# Substitutions in a minibinder against Candida albicans cytosine deaminase

The target was cytosine deaminase from Candida albicans.

Target sequence: MTFDDKKGLQVALDQAKKSYSEGGIPIGSCIISSDDTVLGQGHNERIQKHSAILHGEMSALENAGRLPGKTYKDCTIYTTLSPCSMCTGAILLYGFKRVVMGENVNFLGNEKLLIENGVEVVNLNDQECIDLMAKFIKEKPQDWNEDIGE

Starting binder sequence: GKEEIYRLILEALDYLEEVALEDGDKSFVRWIRQVKENLEFSKEHQPLSEIVEAKDRILKFLFEVLEDEGLYEEAEEAKRLWEKVLEAYRGQ

Structure prediction before any mutation:
């Protein structure tokens, strides 16, 4: 449902904007259940928390807290940028059926692996997500490269 | 057709990559290569209109990088190559 996906992505985008305002990498994510409850949300914390692993998706998972392992099967994860291989692994581990992303132009993650494993992958090509991430990459390319293992 | 437009997109991105390599800007080269890799994936998963629109957004930033580095003639050539894409797309 396209209206619900835009609302879900907006939650993630608000987190990305918060990260940017703090000087961090502007990638945000959230986990929303089939009944439209936001179970968790967060942003990339590499800069803010000096973390090698707290990408937006990982932050959203951490902030959702300890949930029964079968909870995620009925959830959609929303993220402003295509998920990297680390986050893809977490998405598959917990059995998310659906991923909605803002864009994959600035960075193409492991969408192929998600698709091959039967996850529904939706890319909204959201202009704000594209612009915000491109702005950050232009301003702080070393911080971005570091986050993707370069 | 679609194949000609994809070829023109790649031509513009190849030029940007060539300029970035000659300039020695490794981060810019990496960014351009991500945009190129995205094109190959997107051809199989997205309609042409979404591909062109998304690329149009990102390319404006890539042109700005060239201009910020003082590569004005190269930026104008890259814009000319991109205009060929837009013209071909409008003729669909």
């Amino acid at each position: 449902m396209t209206f619900d996906d835009k609302k879900g992505l907006q939650v993630a985008l608000d987190q990305a904007k918060k990260s940017y305002s703090e000087g961090g990498i502007p990638i945000g994510s959230c986990i929303i259940s089939s009944d439209d409850t936001v179970l968790g949300q967060g942003h990339n914390e590499r800069i803010q928390k000096h973390s090698a692993i707290l990408h937006g998706e990982m932050s959203a998972l951490e902030n959702a807290g300890r949930l029964p392992g079968k909870t995620y099967k009925d959830c959609t994860i929303y993220t402003t940028l295509s998920p990297c291989s680390m986050c893809t692994g977490a998405i598959l581990l917990y059995g998310f059926k659906r991923v909605v992303m803002g864009e994959n132009v600035n960075f193409l993650g492991n969408e192929k692996l998600l698709i091959e494993n039967g996850v529904e992958v939706v890319n909204l090509n959201d202009q704000e997500c594209i612009d915000l991430m491109a702005k950050f990459i232009k301003e702080k390319p070393q911080d971005w490269n570091e986050d993707i293992g370069e | 057709g679609k194949e000609e437009i994809y070829r023109l997109i790649l031509e513009a991105l190849d030029y940007l990559e060539e300029v970035a390599l000659e300039d020695g800007d490794k981060s810019f080269v990496r960014w351009i290569r991500q945009v190129k890799e995205n094109l190959e994936f997107s051809k199989e998963h997205q309609p042409l209109s979404e591909i062109v629109e998304a690329k149009d957004r990102i390319l404006k930033f890539l042109f700005e990088v060239l201009e910020d580095e003082g590569l004005y003639e190269e930026a104008e050539e890259a814009k000319r190559l991109w205009e060929k894409v837009l013209e071909a797309y409008r003729g669909q």

All structures and outcomes described here were predicted by computation, and none was measured in an experiment.

1. E50S, in binder helix 3, left computed binding essentially unchanged. Glu50 had formed a hydrogen bond with target Asn125, which the shorter serine only grazed, while binder Phe41 gained contact with target Lys112. The hydrogen bond appeared dispensable, and the starting design remained the baseline.

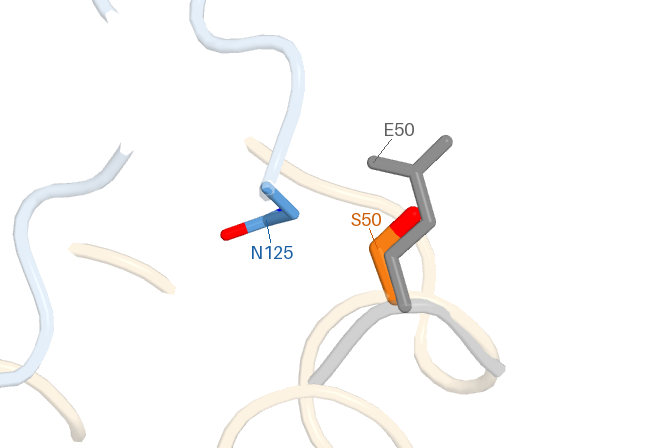
E50S beside target Asn125, with the old side chain in gray, the new one in orange and target residues in blue. Each close-up shows one of several predicted models, with close polar atoms joined by dashes; the description keeps to bonds found in a majority of the models.

2. W31Y/F41W/Q46N/D68E sent computed binding sharply down. In the baseline, Trp31 of helix 2 hydrogen-bonded to target Asn106 and lay against Ala134, Ile137 and Lys138, while binder Phe41 met target Leu108 and Glu111. The variant could not be placed reliably. Resizing these aromatic side chains may have spoiled their fit, but no substitution was isolated.

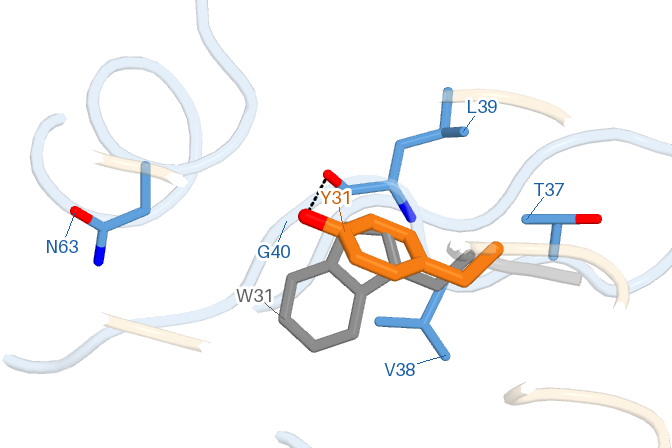
W31Y with target Thr37, Val38, Leu39, Gly40 and Asn63, the baseline overlaid on the new pose.

3. With R30T/Q34L/V35W/F41N, all in helix 2, computed binding fell steeply. Binder Arg30 had formed a salt bridge with target Glu150, and binder Gln34 a hydrogen bond to the backbone of target Leu108. Threonine lacks the charge and leucine the polar group for those roles, although without a dependable structure the cause remained open.

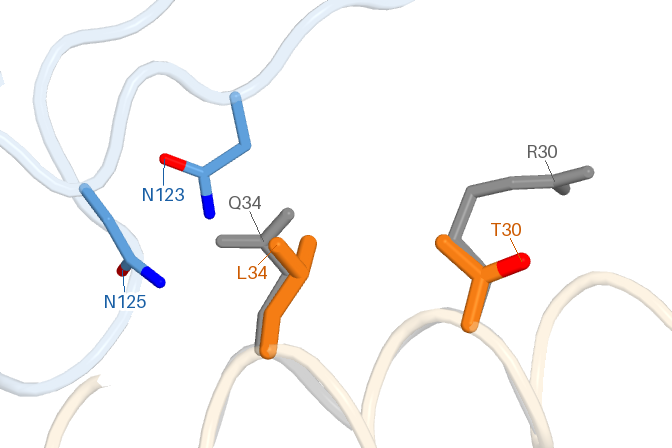
Q34L and R30T with target Asn123 and Asn125, the baseline overlaid on the new pose.

4. R30N/N38A/Q46N/E64K lowered computed binding greatly and left the binder's position uncertain. Asn38 of helix 2 had hydrogen-bonded to the backbone and side chain of target Asn104, which an alanine side chain cannot do. The variant also removed the charge of binder Arg30 and reversed that of Glu64, a partner of target Lys138. Any of these could have contributed.

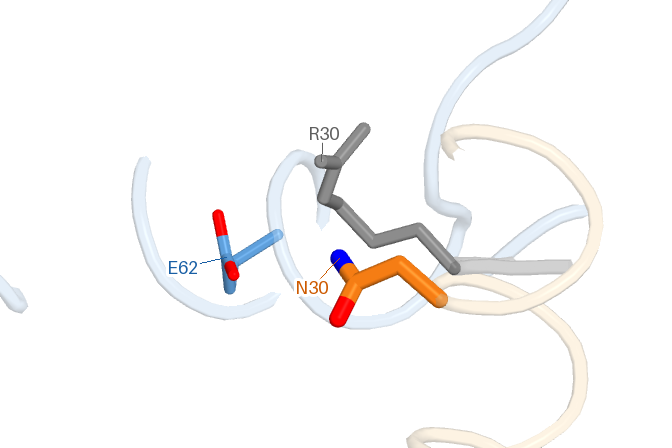
R30N with target Glu62, the baseline overlaid on the new pose.

5. For R30V/Q46L/E50N/D68W, computed binding went far down, and no trustworthy complex emerged. Binder Arg30 and Asp68 had formed salt bridges with target Glu150 and Lys138, respectively. Hydrophobic replacements plausibly suited those charged partners poorly, but their effects could not be separated from the other substitutions.

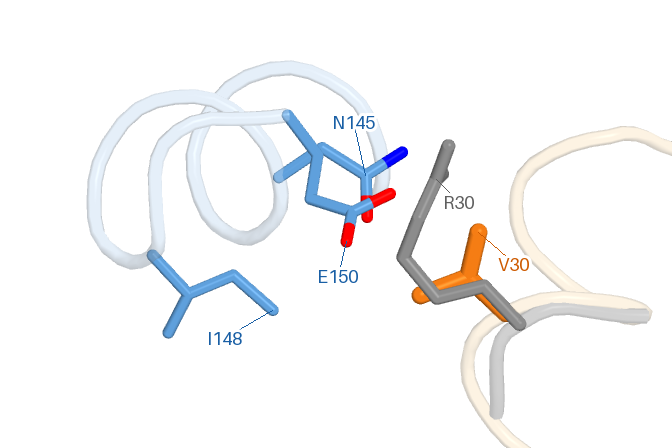
R30V with target Asn145, Ile148 and Glu150.

6. D68E alone, in helix 3, made no appreciable difference to computed binding. The longer glutamate preserved the salt bridge to target Lys138, and binder Arg57 gained packing against target Ile130 and Asp131. Either acid seemed to serve, so D68E by itself was unlikely to explain variant 2. The baseline kept Asp68.

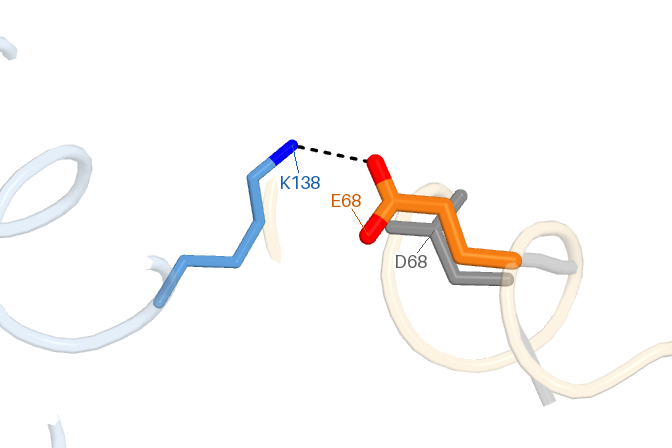
D68E beside target Lys138.

7. Q34V, in helix 2, brought computed binding down. Valine retained contact with target Phe107 but lost the hydrogen bond to the Leu108 backbone. Binder Ser27 and Ile58 also lost contact with target Pro141 and Val105, respectively, although binder Arg57 gained some packing. A short, branched, nonpolar side chain probably suited this helical position less well than a long polar one.

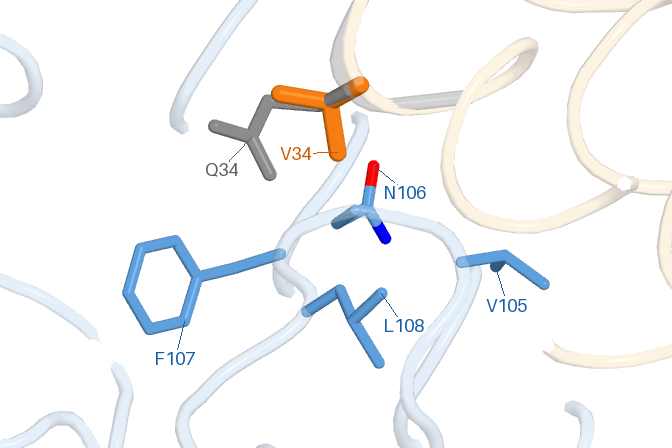
Q34V with target Val105, Asn106, Phe107 and Leu108.

8. R57Y, in helix 3, raised computed binding. Arginine had rested against target Gln127 and formed a salt bridge with Asp131. Tyrosine gave up that bridge, kept Gln127 and added Ile130, while binder Ala54 came into contact with target Asn125. An aromatic ring against this partly hydrophobic stretch of helix was apparently worth more than the charge pair. This variant became the baseline.

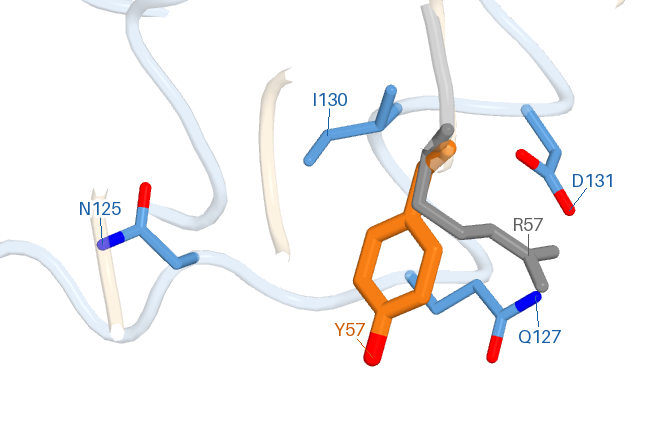
R57Y with target Asn125, Gln127, Ile130 and Asp131.

9. After E18D/D23A/Q34R/F61V, computed binding stayed about level. Binder position 34 exchanged target Phe107 and Leu108 for contact with Ile148 and a salt bridge to Glu150. In helix 3, Phe61 had covered target Asp131, Ala134 and Lys135, whereas valine reached only Ala134. The helix 1 substitutions made no steady target contact. Gains and losses may have cancelled, and nothing was carried forward.

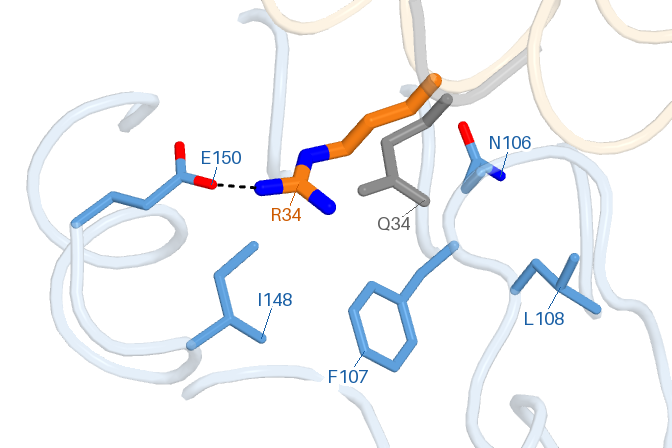
Q34R with target Asn106, Phe107, Leu108, Ile148 and Glu150.

10. F61W produced a large drop in computed binding. Phenylalanine had fitted against the target helix at Asp131, Ala134 and Lys135, but with tryptophan no reliable arrangement was found. Since the smaller valine had been tolerated within variant 9, excess bulk was a reasonable explanation.

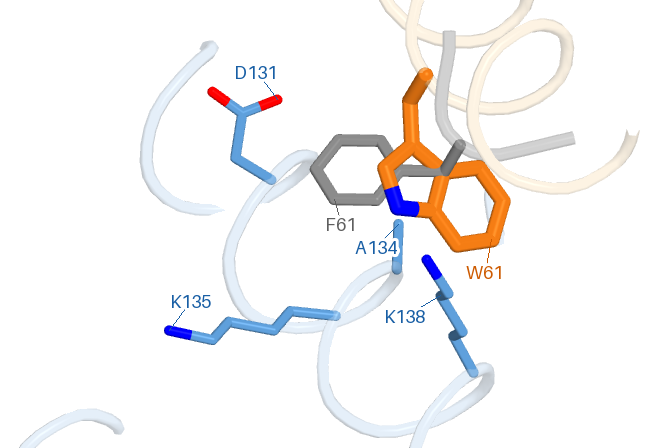
F61W with target Asp131, Ala134, Lys135 and Lys138.

11. With K2E/L16I/Q34R/H45R, computed binding went up slightly. Arg45 of helix 2 settled against target Ile115, which histidine had scarcely reached. Binder Arg34 left the contacts made by glutamine, touched target Ile148 and hydrogen-bonded to Asn145, while binder Arg30 lost its hold on that asparagine. Positions 2 and 16 in helix 1 had no steady target contact. The small gain could not be assigned to one substitution, and all four entered the baseline.

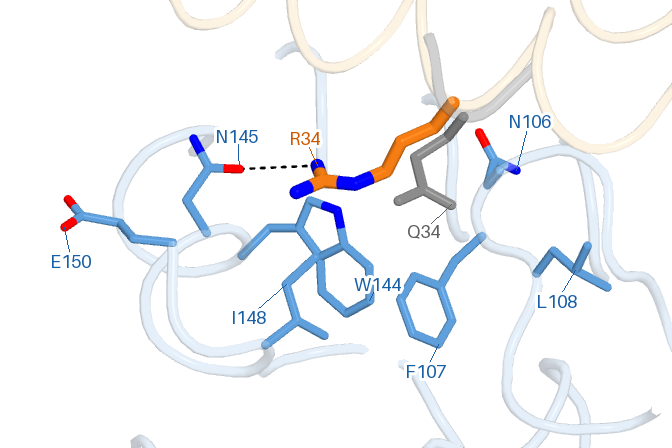
Q34R with target Asn106, Phe107, Leu108, Trp144, Asn145, Ile148 and Glu150.

12. I58V, in helix 3, moved computed binding up. Isoleucine had contacted target Val105 and Asn106, whereas valine, one carbon smaller, contacted only Val105. The contacts did not explain the gain, though a smaller hydrophobic group may have fitted more easily against this target loop. Val58 was carried into the baseline.

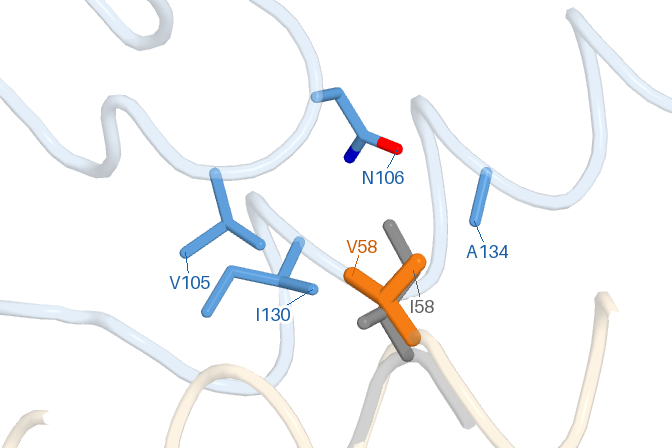
I58V with target Val105, Asn106, Ile130 and Ala134.

13. A54K, in helix 3, drove computed binding far down. Alanine had sat against target Asn125, and the lysine variant had no well-defined position on the target. A long, charged side chain probably could not be accommodated where a methyl group had fitted.

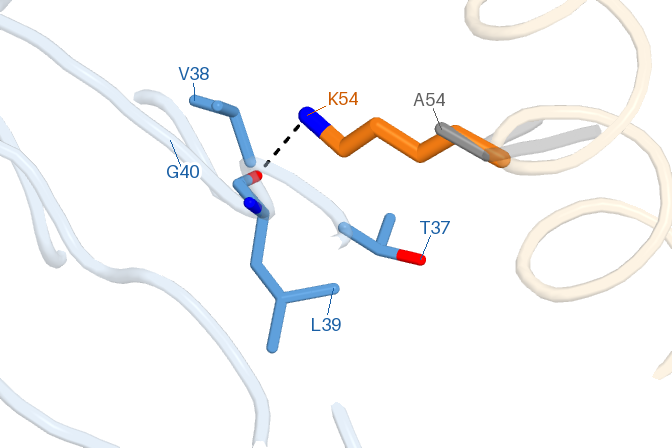
A54K with target Thr37, Val38, Leu39 and Gly40, the baseline overlaid on the new pose.

14. V19A/F41Y/E50D/K55Q left computed binding much as it was. Like phenylalanine, binder Tyr41 lay against target Leu108 and Glu111, but it added a hydrogen bond to Glu111 and traded Ile115 for Lys112. Binder Arg45 came close to that lysine, and repulsion between like charges may have offset any benefit. The other substituted positions had little or no target contact. The baseline was retained.

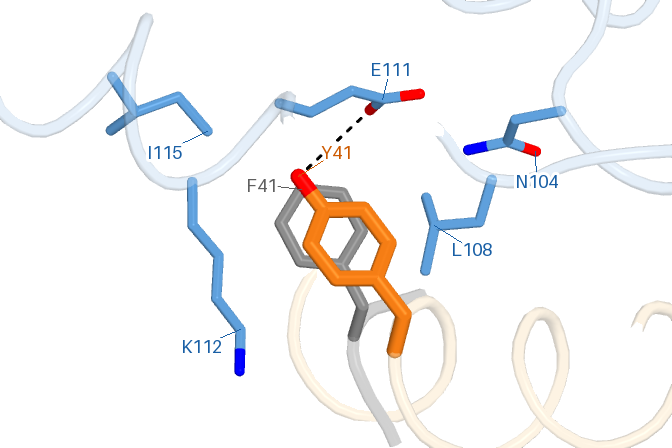
F41Y with target Asn104, Leu108, Glu111, Lys112 and Ile115.

15. Under R45Y/E50N/K55Q/L59M, computed binding dropped heavily, and the predicted complex was unreliable. Of the residues replaced, only Arg45 had made substantial contact, with target Ile115. That made R45Y a candidate cause, but the others, including an effect of L59M within the binder, could not be excluded.

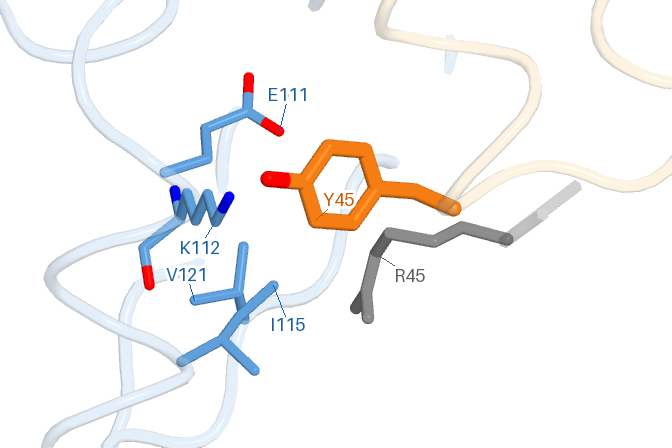
R45Y with target Glu111, Lys112, Ile115 and Val121.

16. N38Q/Q46T/Y57N/D68P cut computed binding severely. In the baseline, Asn38 and the loop residue Gln46 hydrogen-bonded to target Asn104 and Asn125, respectively. Binder Tyr57 met target Gln127 and Ile130, and binder Asp68 paired with target Lys138. All these contacts were at risk, and proline may have disturbed helix 3, but no credible structure showed which mattered.

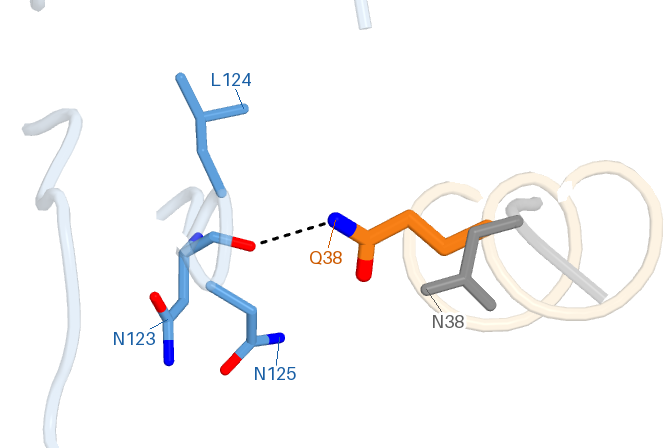
N38Q with target Asn123, Leu124 and Asn125, the baseline overlaid on the new pose.

17. R34H/F41V/A54Y/V65Q took computed binding a long way down, with no clear placement of the binder. In the current baseline, Arg34 lay against target Phe107 and formed a salt bridge with Glu150, while binder Val65 touched target Lys138. Crowding by tyrosine at binder position 54 would agree with variant 13, although the shorter side chains at 34 and 41 or the polar one at 65 could also have contributed.

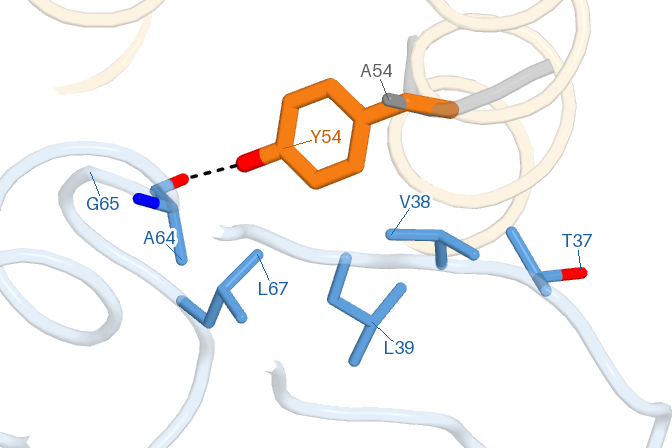
A54Y with target Thr37, Val38, Leu39, Ala64, Gly65 and Leu67, the baseline overlaid on the new pose.

18. With S27I/Q46S/V58T/D68W, computed binding went down sharply. Ser27 of helix 2 had hydrogen-bonded to target Asn145, and binder Asp68 had paired with target Lys138, roles their hydrophobic replacements could not fill. Threonine also put a hydroxyl where binder Val58 had met target Val105. The variant's geometry was too uncertain to distinguish these explanations.

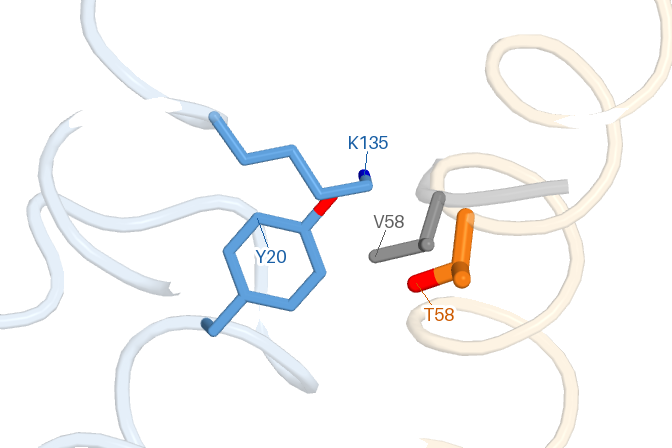
V58T with target Tyr20 and Lys135, the baseline overlaid on the new pose.

19. A54P caused a large fall in computed binding. Proline lost the alanine's contact with target Asn125 and made no other steady one. Contacts shifted along helix 2 as well: binder Arg34 left target Phe107, and binder Asn38 lost a hydrogen bond to target Asn104 while binder Ser42 gained one. Proline lacks a backbone amide hydrogen, so it may have distorted helix 3 and reseated the binder.

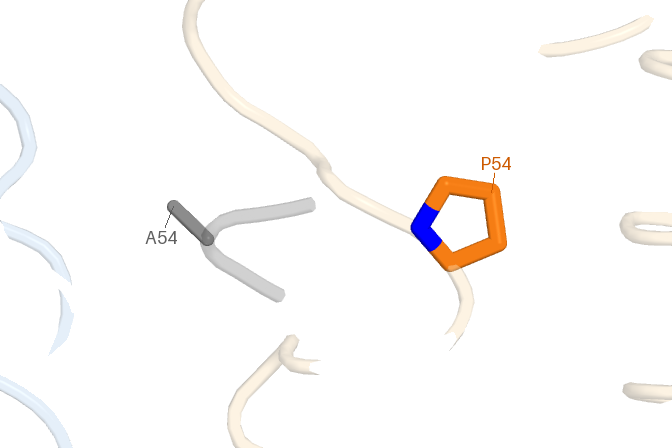
A54P with the baseline overlaid on the new pose and no target residue near enough to draw.

The best design was variant 12, which carried K2E/L16I/Q34R/H45R/R57Y/I58V relative to the start. Its computed binding was far above that of the starting design, and its interface was predicted with confidence.

Final binder sequence: GEEEIYRLILEALDYIEEVALEDGDKSFVRWIRRVKENLEFSKERQPLSEIVEAKDYVLKFLFEVLEDEGLYEEAEEAKRLWEKVLEAYRGQ

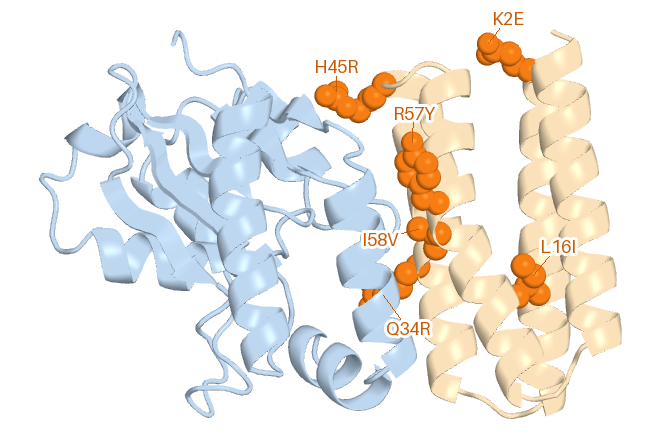
The final complex, with the target in pale blue, the binder in pale orange and side chains that differ from the start as orange spheres.

The predictions favored an interface carried by binder helices 2 and 3. The clearest preferences, supported by single substitutions, lay in helix 3: tyrosine at 57 against target Gln127 and Ile130, a compact valine at 58 against target Val105, a small helix-compatible alanine at 54 beside target Asn125, and phenylalanine rather than tryptophan at 61 over target Ala134. Binder Glu64, Val65 and Asp68 gathered around target Lys138, with either acid accepted at 68.

In helix 2, the predictions favored a long polar side chain at 34, glutamine or arginine, and accepted phenylalanine or tyrosine at 41 against target Leu108 and Glu111. Binder Arg45 added contact with target Ile115. Binder Ser27, Arg30, Trp31 and Asn38 supplied polar links to target Asn145, Glu150, Asn106 and Asn104, respectively, and seemed worth keeping, although they were only changed in combinations. The predictions disfavored lysine or proline at 54, extra bulk at 61, valine at 34, and replacing several established contact residues at once.